# Substitutions in an antibody Fv designed against CowN

The target is CowN, the N(2)-fixation sustaining protein from Halorhodospira halophila. The site spans helices and adjoining loops, mixing charged and hydrophobic side chains.

Target sequence: MATADHEATGLDCDHAIRRLLRRIDAHIADEPRDSPVRRYLERELGGREGTEADTRLVVHAQINVVRELFERRSDADGLRLLSNIERECC

Starting Fv: VH: EVQLVQSGAEVKKPGSSVKVSCKASGGIFRNYLISWVRQAPGQGLEWMGVINPRNGNTNYAQKFQGRVTITADESTSTAYMELSSLRSEDTAVYYCARLELRPFTGEPDYWGQGTLVTVSS VL: NFMLTQPHSVSESPGKTVTISCTRSSGRIFFAAVQWYQQRPGSAPTTVIYEDDERPSGVPDRFSGSIDSSSNSASLTISGLKTEDEADYYCQSREWFKQPWVFGGGTKLTVL

Computed backbone of the complex, before any changes:
């Protein structure tokens, strides 16, 4: 059975998700303490534990909020990473 | 090329305050966080707090909340840590460390040389 | 909050390989970067690994870092041990989004 799933040149999703989460953390550290987006993402992503499925769910559920954060902060590389994750890991 | 140079050793009495400086060179000061860490004789590393020089936001370890004040001056590329109500248990080497604000830029943390603060009667 | 647990000491002969572990008590180690610091007696710490597995300029490639999600741990591996590697080694990570640093208790490496 031939499967057309991930290519040999495809994205390493665990590594990409780690990079994404660390970019989010860096941008949030630069937000004011009372920033609504900071409070929201700290609540929705903070303390997340467990499985790879939980990680994919977290990224998927928050993808638009994260995109808006990266757009507001002009993070073109982050936006590219986010798009790749959305396409290949969600 | 990257340097964090701290102020010299201090001897203090119990109940007084100390203010340690940390002057950073190399790189753009506002792109980094400055963390303060102490080490009592024969002990491990203990995080005290951090400042973002861009906006002045701080985060302090609960143990030091109310006694520590961390500030930064962009114009001189210098961070300061002030610890008040000193006790003999505060005798330690105090370090500043510069962390990359954005972890994807490929720069490591850099540490100052340390400042010995001795609290004795 | 969480703890990082390191062995108190490790020892090994020159030329051999040692691995120092750093186990996170709660929260996934996956979500926050791990740094490793070397501290020689009387000296300030210096970074030997940052962002889990990156080496600063000037750190020999015999130093390497890794993450093991299944054991919720990080490891510092030093191959080709030299007597100059004898030092205390600390791992560090942080609370994600809240940014307090947490250090491991430190590991004394003895090169016999």
């Amino acid at each position: 059975m031939a499967t057309a799933d991930h290519e040999a040149t495809g994205l390493d999703c665990d590594h990409a998700i780690r990079r994404l989460l660390r970019r989010i953390d860096a941008h949030i550290a630069d937000e004011p303490r009372d920033s609504p987006v900071r409070r929201y993402l700290e609540r929705e992503l903070g303390g997340r534990e467990g499985t790879e499925a939980d990680t994919r769910l977290v990224v998927h559920a928050q993808i638009n909020v994260v995109r808006e954060l990266f757009e507001r902060r002009s993070d073109a590389d982050g936006l590219r990473l986010l798009s790749n994750i959305e396409r290949e890991c969600c | 090329e990257v340097q964090l140079v701290q102020s010299g050793a201090e001897v203090k009495k119990p109940g007084s305050s100390v203010k340690v400086s940390c002057k950073a060179s190399g790189g753009i000061f506002r792109n980094y966080l400055i963390s303060w860490v102490r080490q009592a004789p024969g002990q491990g590393l203990e995080w005290m707090g951090v400042i973002n020089p861009r906006n002045g936001n701080t985060n302090y370890a609960q143990k030091f909340q109310g006694r520590v004040t961390i500030t930064a001056d962009e114009s001189t590329s210098t961070a300061y840590m002030e610890l008040s109500s000193l006790r003999s248990e505060d005798t330690a080497v105090y370090y500043c460390a510069r962390l990359e604000l954005r972890p994807f830029t490929g720069e490591p943390d850099y540490w100052g040389q340390g400042t010995l603060v001795t609290v004795s009667s | 909050n969480f703890m990082l647990t390191q062995p108190h000491s490790v020892s090994e002969s020159p030329g051999k390989t040692v691995t120092i572990s750093c186990t996170r008590s709660s929260g996934r180690i996956f979500f926050a970067a791990v740094q490793w610091y070397q501290q020689r007696p009387g000296s300030a710490p210096t970074t030997v690994i940052y962002e889990d597995d990156e080496r600063p300029s000037g750190v020999p490639d015999r130093f390497s870092g890794s993450i093991d999600s299944s054991s919720n741990s990080a490891s510092l591996t030093i191959s080709g041990l030299k007597t100059e590697d004898e030092a205390d080694y600390y791992c560090q990570s942080r609370e994600w989004f809240k940014q307090p640093w947490v250090f491991g208790g430190g590991t004394k490496l003895t090169v016999l």

All structures and binding effects here come from prediction, not from laboratory measurement. Numbering is sequential along each chain. Binder residues carry HC (heavy chain) or LC (light chain), and unprefixed residues belong to CowN. Each trial modifies the current lead, initially the starting Fv.

## Trial 1: HC Gln104 and LC Glu97

The variant with glutamine in place of HC Phe104 and glutamate in place of LC Phe97 is predicted to lower affinity. HC Phe104 rests on Arg23, while LC Phe97 lies among Ile24, Asp25, Ile28, Glu42, Leu45 and Gly46. Neither replacement can be placed reliably, so lost packing and repulsion between acids are only possible explanations.

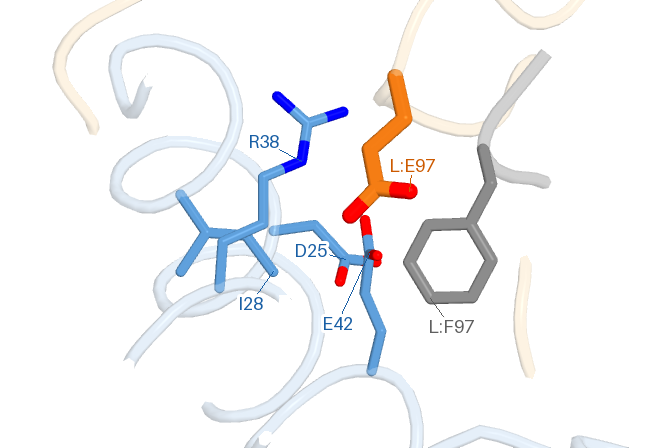
Glutamate in place of LC Phe97 near Asp25, Ile28 and Glu42, with the old side chain (gray) overlaid on the new pose, the new one orange and target residues blue. Only one of the repeated predictions is pictured each time, with dashes for its possible hydrogen bonds; the text goes by what most predictions agree on, which may be fewer bonds.

## Trial 2: LC Gln32 and LC Tyr97

Glutamine in place of LC Ala32 with tyrosine in place of LC Phe97 is flagged as probably looser than the current lead in the prediction. The glutamine loses alanine's backbone hydrogen bond to Arg22. The tyrosine leaves the hydrophobic patch for Ala29 and Arg38, and the pose shifts.

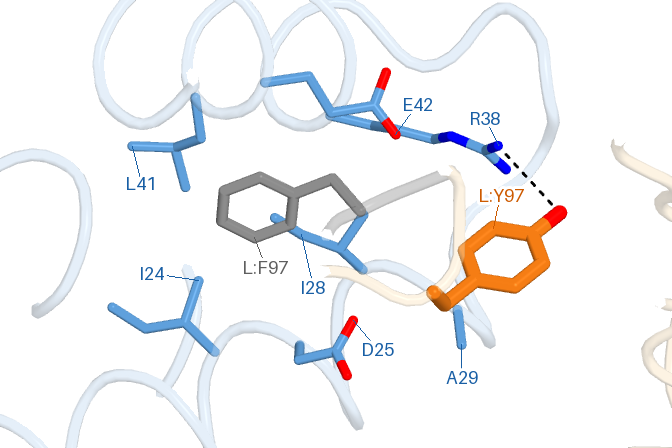
Tyrosine in place of LC Phe97, with Ile28, Ala29 and Arg38.

## Trial 3: LC Gly30 and LC Leu96

With glycine in place of LC Phe30 and leucine in place of LC Trp96, the complex is predicted to form more readily, making this the current lead. Glycine trades packing against Asp14, Ile17 and Arg18 for a backbone hydrogen bond to Arg22. Leucine keeps Leu21 and Asp25 and exchanges Leu45 for Arg22, while LC Arg94 gains a salt bridge to Asp25. Together, the smaller residues may let the loops settle against the helix.

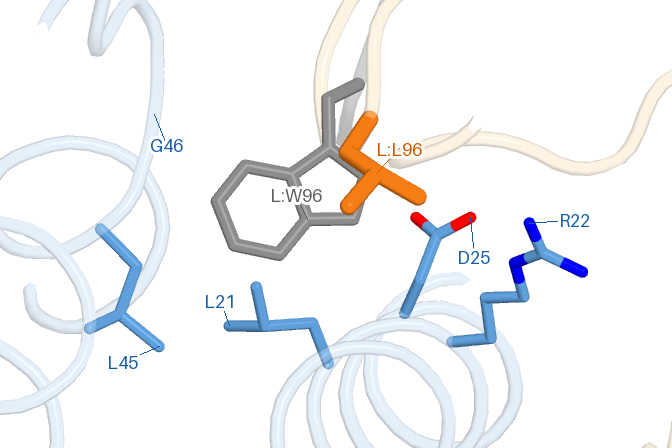
Leucine in place of LC Trp96, with Leu21, Arg22 and Asp25.

## Trial 4: HC Asn54 and LC Tyr96

Asparagine in place of HC Arg54 plus tyrosine in place of LC Leu96 is modelled as affinity-lowering. The salt bridge to Asp30 becomes a neutral hydrogen bond, and tyrosine reaches Leu45 but gives up Arg22 and Asp25. The binder also shifts, and either substitution could be responsible.

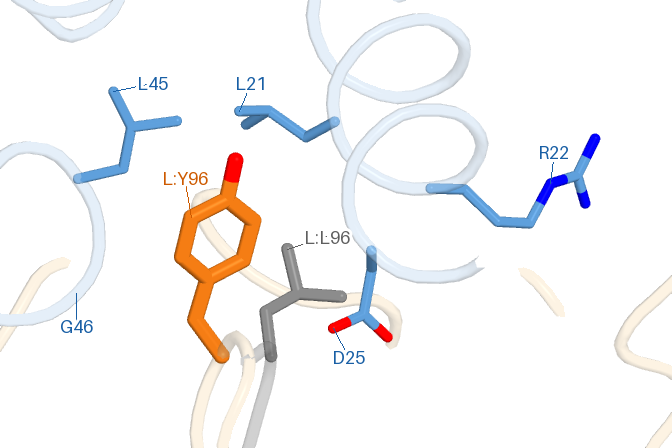
Tyrosine in place of LC Leu96, with Leu21 and Leu45.

## Trial 5: LC Tyr32 and LC Tyr51

Tyrosines in place of LC Ala32 and LC Glu51 are computed to bind more loosely than the current lead. Both rings find packing and hydrogen bonds, but Arg22 loses its salt bridge to LC Glu51 and its backbone bonds with LC Gly30 and LC Ala32. The new contacts apparently cannot replace that polar network.

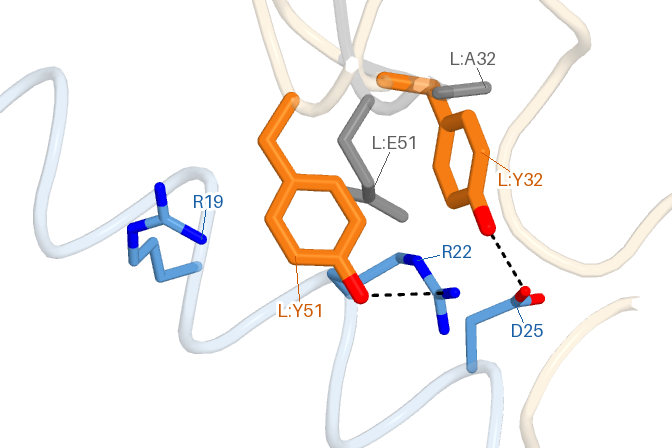
Tyrosines in place of LC Ala32 and LC Glu51, with Arg19, Arg22 and Asp25.

## Trial 6: HC Lys54 and HC Leu103

With lysine in place of HC Arg54 and leucine in place of HC Pro103, the complex is expected to form less readily. Lysine keeps the Asp30 salt bridge but not arginine's packing. Proline sits against Arg23 and Ala26, whereas leucine finds no lasting partner. Losing proline's rigidity may also matter.

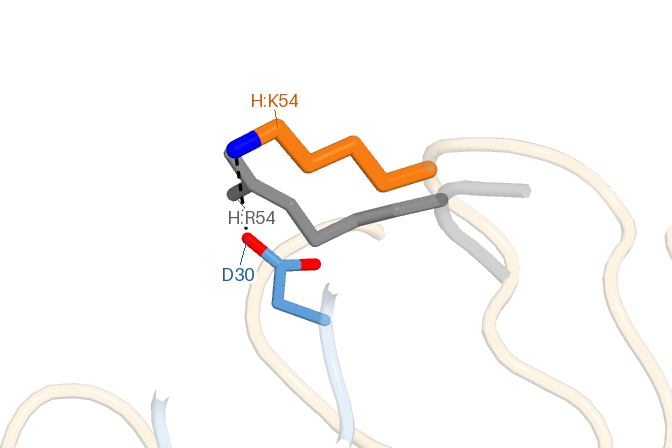
Lysine in place of HC Arg54, with Asp30.

## Trial 7: HC His52 and LC Asp30

Histidine in place of HC Asn52 plus aspartate in place of LC Gly30 is modelled as affinity-preserving, so the current lead stays. Histidine retains hydrogen bonds to Ala29 and Asp30 and adds packing, while aspartate adds a salt bridge to Arg18. Packing lost elsewhere, including HC Pro103 against Ala26, may offset these gains.

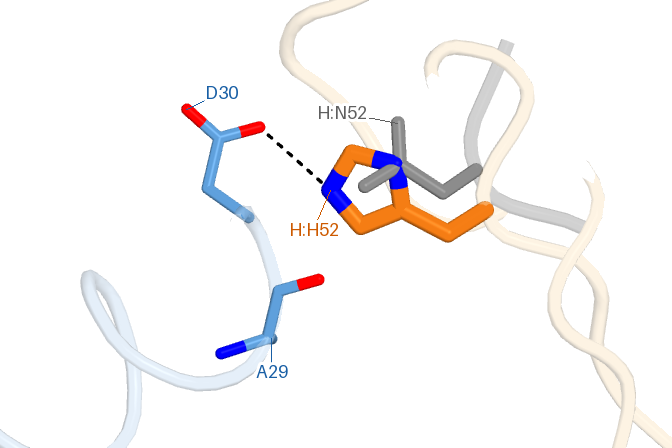
Histidine in place of HC Asn52, with Ala29 and Asp30.

## Trial 8: HC Pro104 and LC Leu31

Proline in place of HC Phe104 with leucine in place of LC Phe31 is predicted to bind more tightly, and both carry forward. Proline keeps the Arg23 contact and may stiffen its loop. Leucine retains Arg18 and Arg22, gains Arg48, and releases Leu21, Glu52 and Thr55. Nearby, LC Arg28 gains hydrogen bonds to Thr55 and the Thr51 backbone.

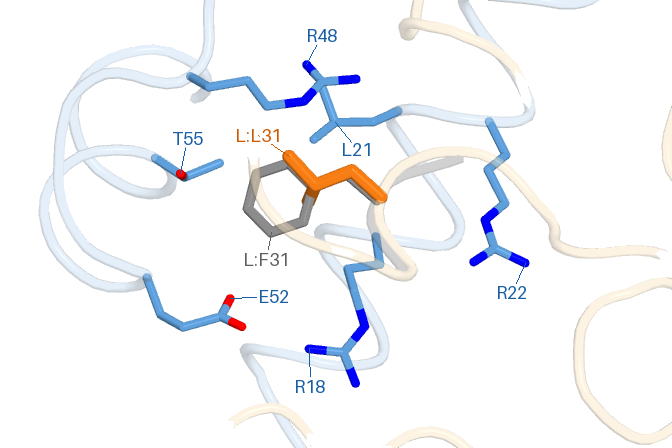
Leucine in place of LC Phe31, with Arg18, Arg22 and Arg48.

## Trial 9: HC Phe104 and LC Ser30

With phenylalanine in place of HC Pro104 and serine in place of LC Gly30, the modelled complex forms less readily. Both add contacts, phenylalanine with Ala26 and serine with Arg18 and Glu52. However, Asp30 loses its salt bridge to HC Arg54 and its packing with HC Leu101, suggesting that the heavy chain seats less well.

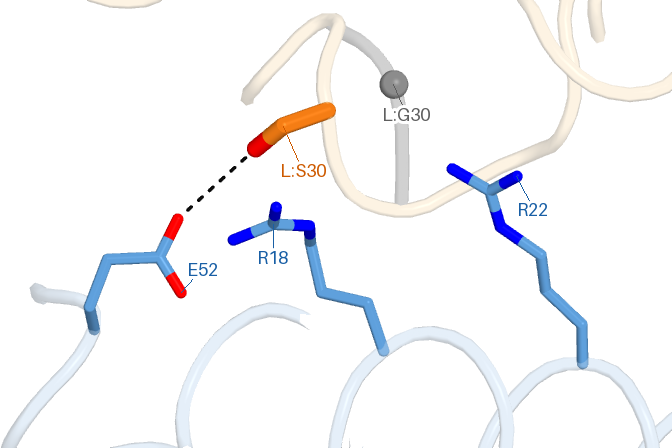
Serine in place of LC Gly30, with Arg18, Arg22 and Glu52.

## Trial 10: HC Lys101 and LC Ser30

Lysine in place of HC Leu101 plus serine in place of LC Gly30 is predicted to preserve affinity, and neither is kept. Lysine exchanges packing against Asp30 for a salt bridge, and serine maintains the backbone bond to Arg22. Serine's tolerance here hints that losing HC Pro104 is the problem in trial 9.

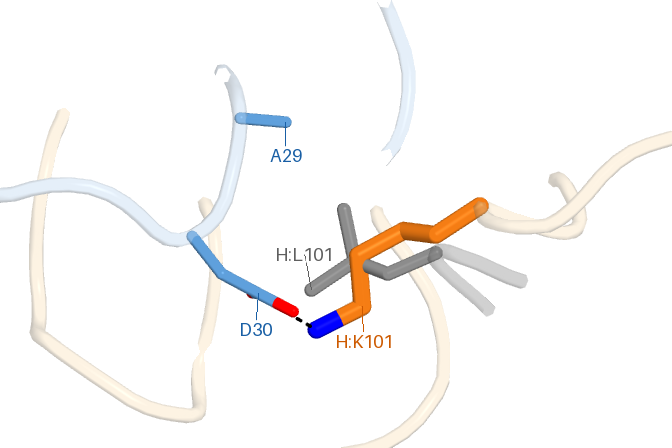
Lysine in place of HC Leu101, with Ala29 and Asp30.

## Trial 11: HC Leu54 and LC Tyr32

The prediction flags leucine in place of HC Arg54 with tyrosine in place of LC Ala32 as far looser than the current lead. Leucine touches Asp30 but cannot pair with its charge. Tyrosine makes a backbone bond to Arg22, which alanine only grazes in the current lead, yet HC Pro103 and HC Pro104 both leave Arg23. The heavy-chain losses plausibly outweigh the gains.

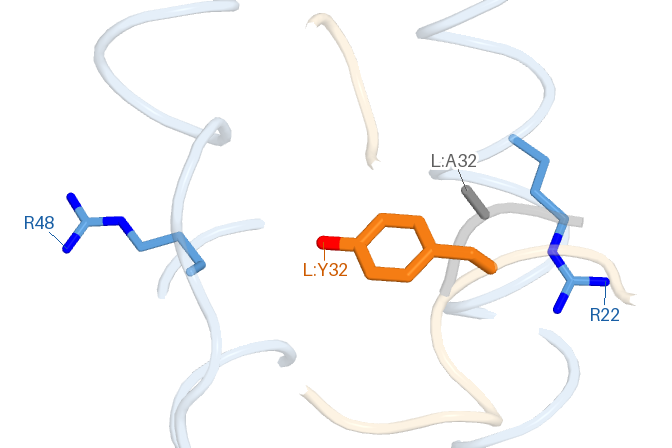
Tyrosine in place of LC Ala32, with Arg22 and Arg48.

## Trial 12: HC Leu54 and LC Ser28

With leucine in place of HC Arg54 and serine in place of LC Arg28, the complex is computed to form less readily. Leucine again forfeits the Asp30 salt bridge, although HC Arg102 supplies another. Serine merely brushes the target loop, seemingly too short for arginine's hydrogen bonds to Thr51 and Thr55.

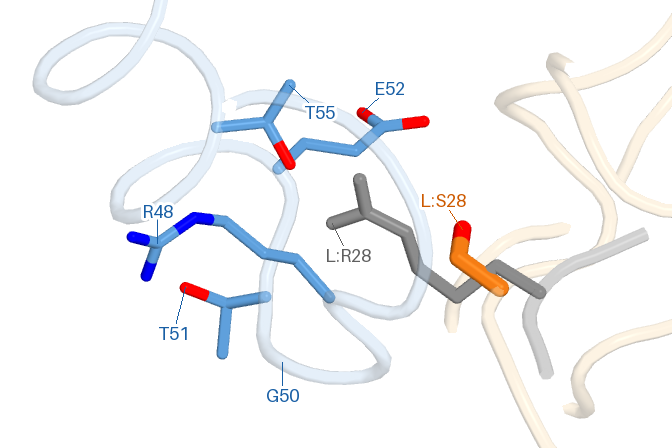
Serine in place of LC Arg28, with Thr51, Glu52 and Thr55.

## Trial 13: HC Phe102

Phenylalanine in place of HC Arg102 is modelled as slightly affinity-enhancing and joins the current lead. The arginine has no consistent partner, whereas the ring lies against His27. HC Leu101 also gains Ala26, but HC Pro103 loses Arg23 and His27, which may limit the benefit.

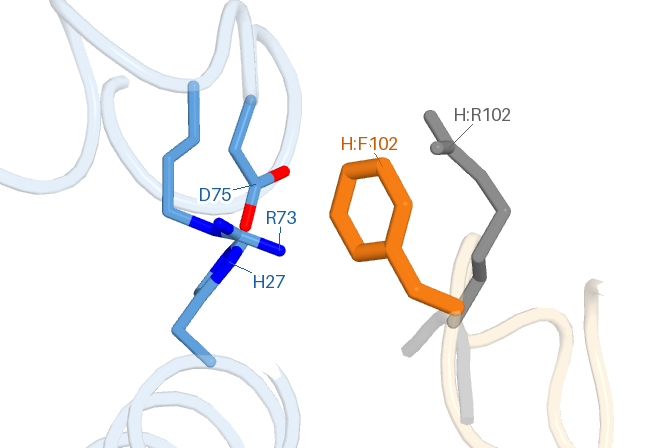
Phenylalanine in place of HC Arg102, with His27, Arg73 and Asp75.

## Trial 14: HC Lys101

Lysine in place of HC Leu101 is about indistinguishable from the current lead in predicted binding, so leucine stays. Lysine keeps the packing against Asp30 and adds a salt bridge, but loses Ala26. The cost of stripping water from the charges may cancel their attraction.

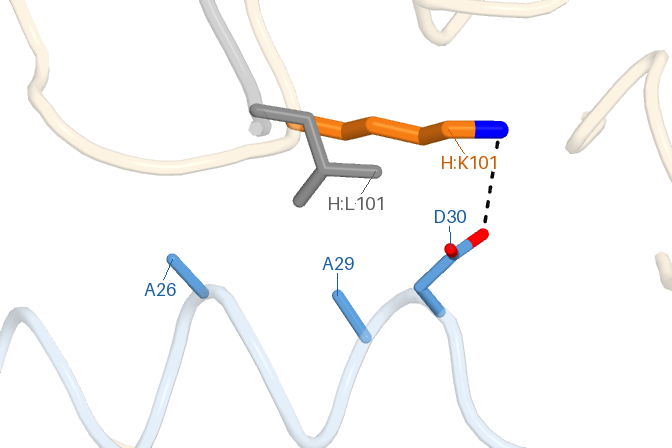
Lysine in place of HC Leu101, with Ala26, Ala29 and Asp30.

## Trial 15: HC Lys101 and LC Phe31

With lysine in place of HC Leu101 and phenylalanine in place of LC Leu31, the complex is expected to form about as readily, and neither is adopted. Lysine again pairs with Asp30. Phenylalanine keeps the backbone bond to Arg22 and adds Arg18, Leu21, Glu52 and Thr55 without evident benefit. This indirectly points to HC Pro104 as the useful half of trial 8.

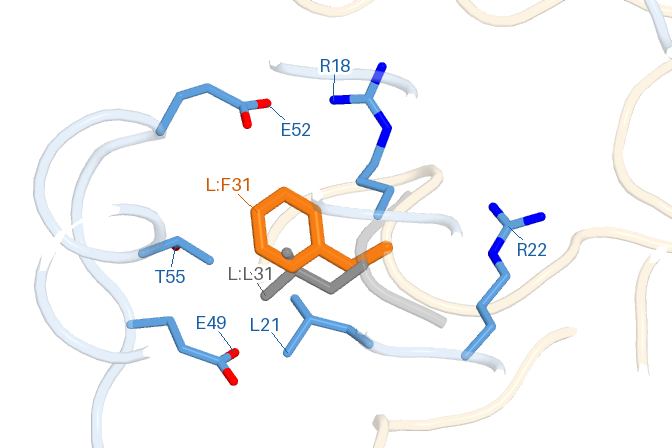
Phenylalanine in place of LC Leu31, with Arg18, Leu21, Glu52 and Thr55.

## The resulting design

The best design is that of trial 13, carrying HC Phe102, HC Pro104, LC Gly30, LC Leu31 and LC Leu96. Its predicted binding is far better than that of the starting Fv, with moderate confidence in the interface.

Final sequence: VH: EVQLVQSGAEVKKPGSSVKVSCKASGGIFRNYLISWVRQAPGQGLEWMGVINPRNGNTNYAQKFQGRVTITADESTSTAYMELSSLRSEDTAVYYCARLELFPPTGEPDYWGQGTLVTVSS VL: NFMLTQPHSVSESPGKTVTISCTRSSGRIGLAAVQWYQQRPGSAPTTVIYEDDERPSGVPDRFSGSIDSSSNSASLTISGLKTEDEADYYCQSRELFKQPWVFGGGTKLTVL

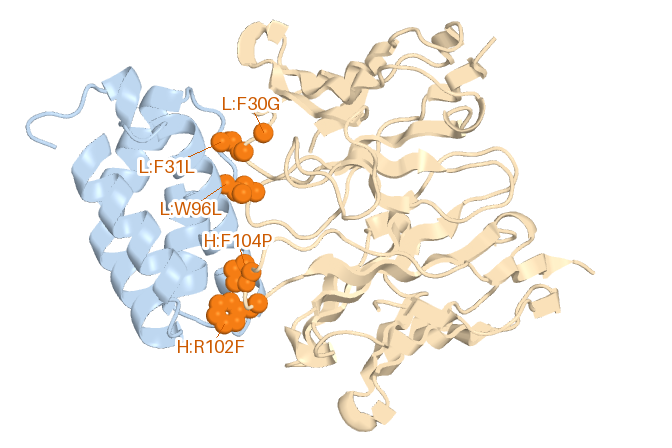
The whole complex, with CowN pale blue, the binder pale orange and substituted side chains as orange spheres.

## What CowN wants from a binder

The predictions favor a light chain that surrounds Arg22, using backbone hydrogen bonds from LC Gly30, LC Leu31 and LC Ala32 and the acids LC Glu51 and LC Asp52. LC Arg94 pairs with Asp25, LC Leu96 and LC Phe97 cover the hydrophobic surface, and the long LC Arg28 reaches Thr51 and Thr55.

On the heavy chain, they favor HC Arg54 against Asp30, the aromatic HC Phe102 against His27, and HC Pro103 and HC Pro104 in the loop facing Arg23. HC position 101 accepts leucine or lysine.

Variants that replace HC Arg54 or LC Phe97, or enlarge LC Ala32, tend to fare worse, so these changes look best avoided, although each is tested only alongside another substitution. Extra contacts alone are a poor guide, since a new ring or salt bridge often comes with losses elsewhere.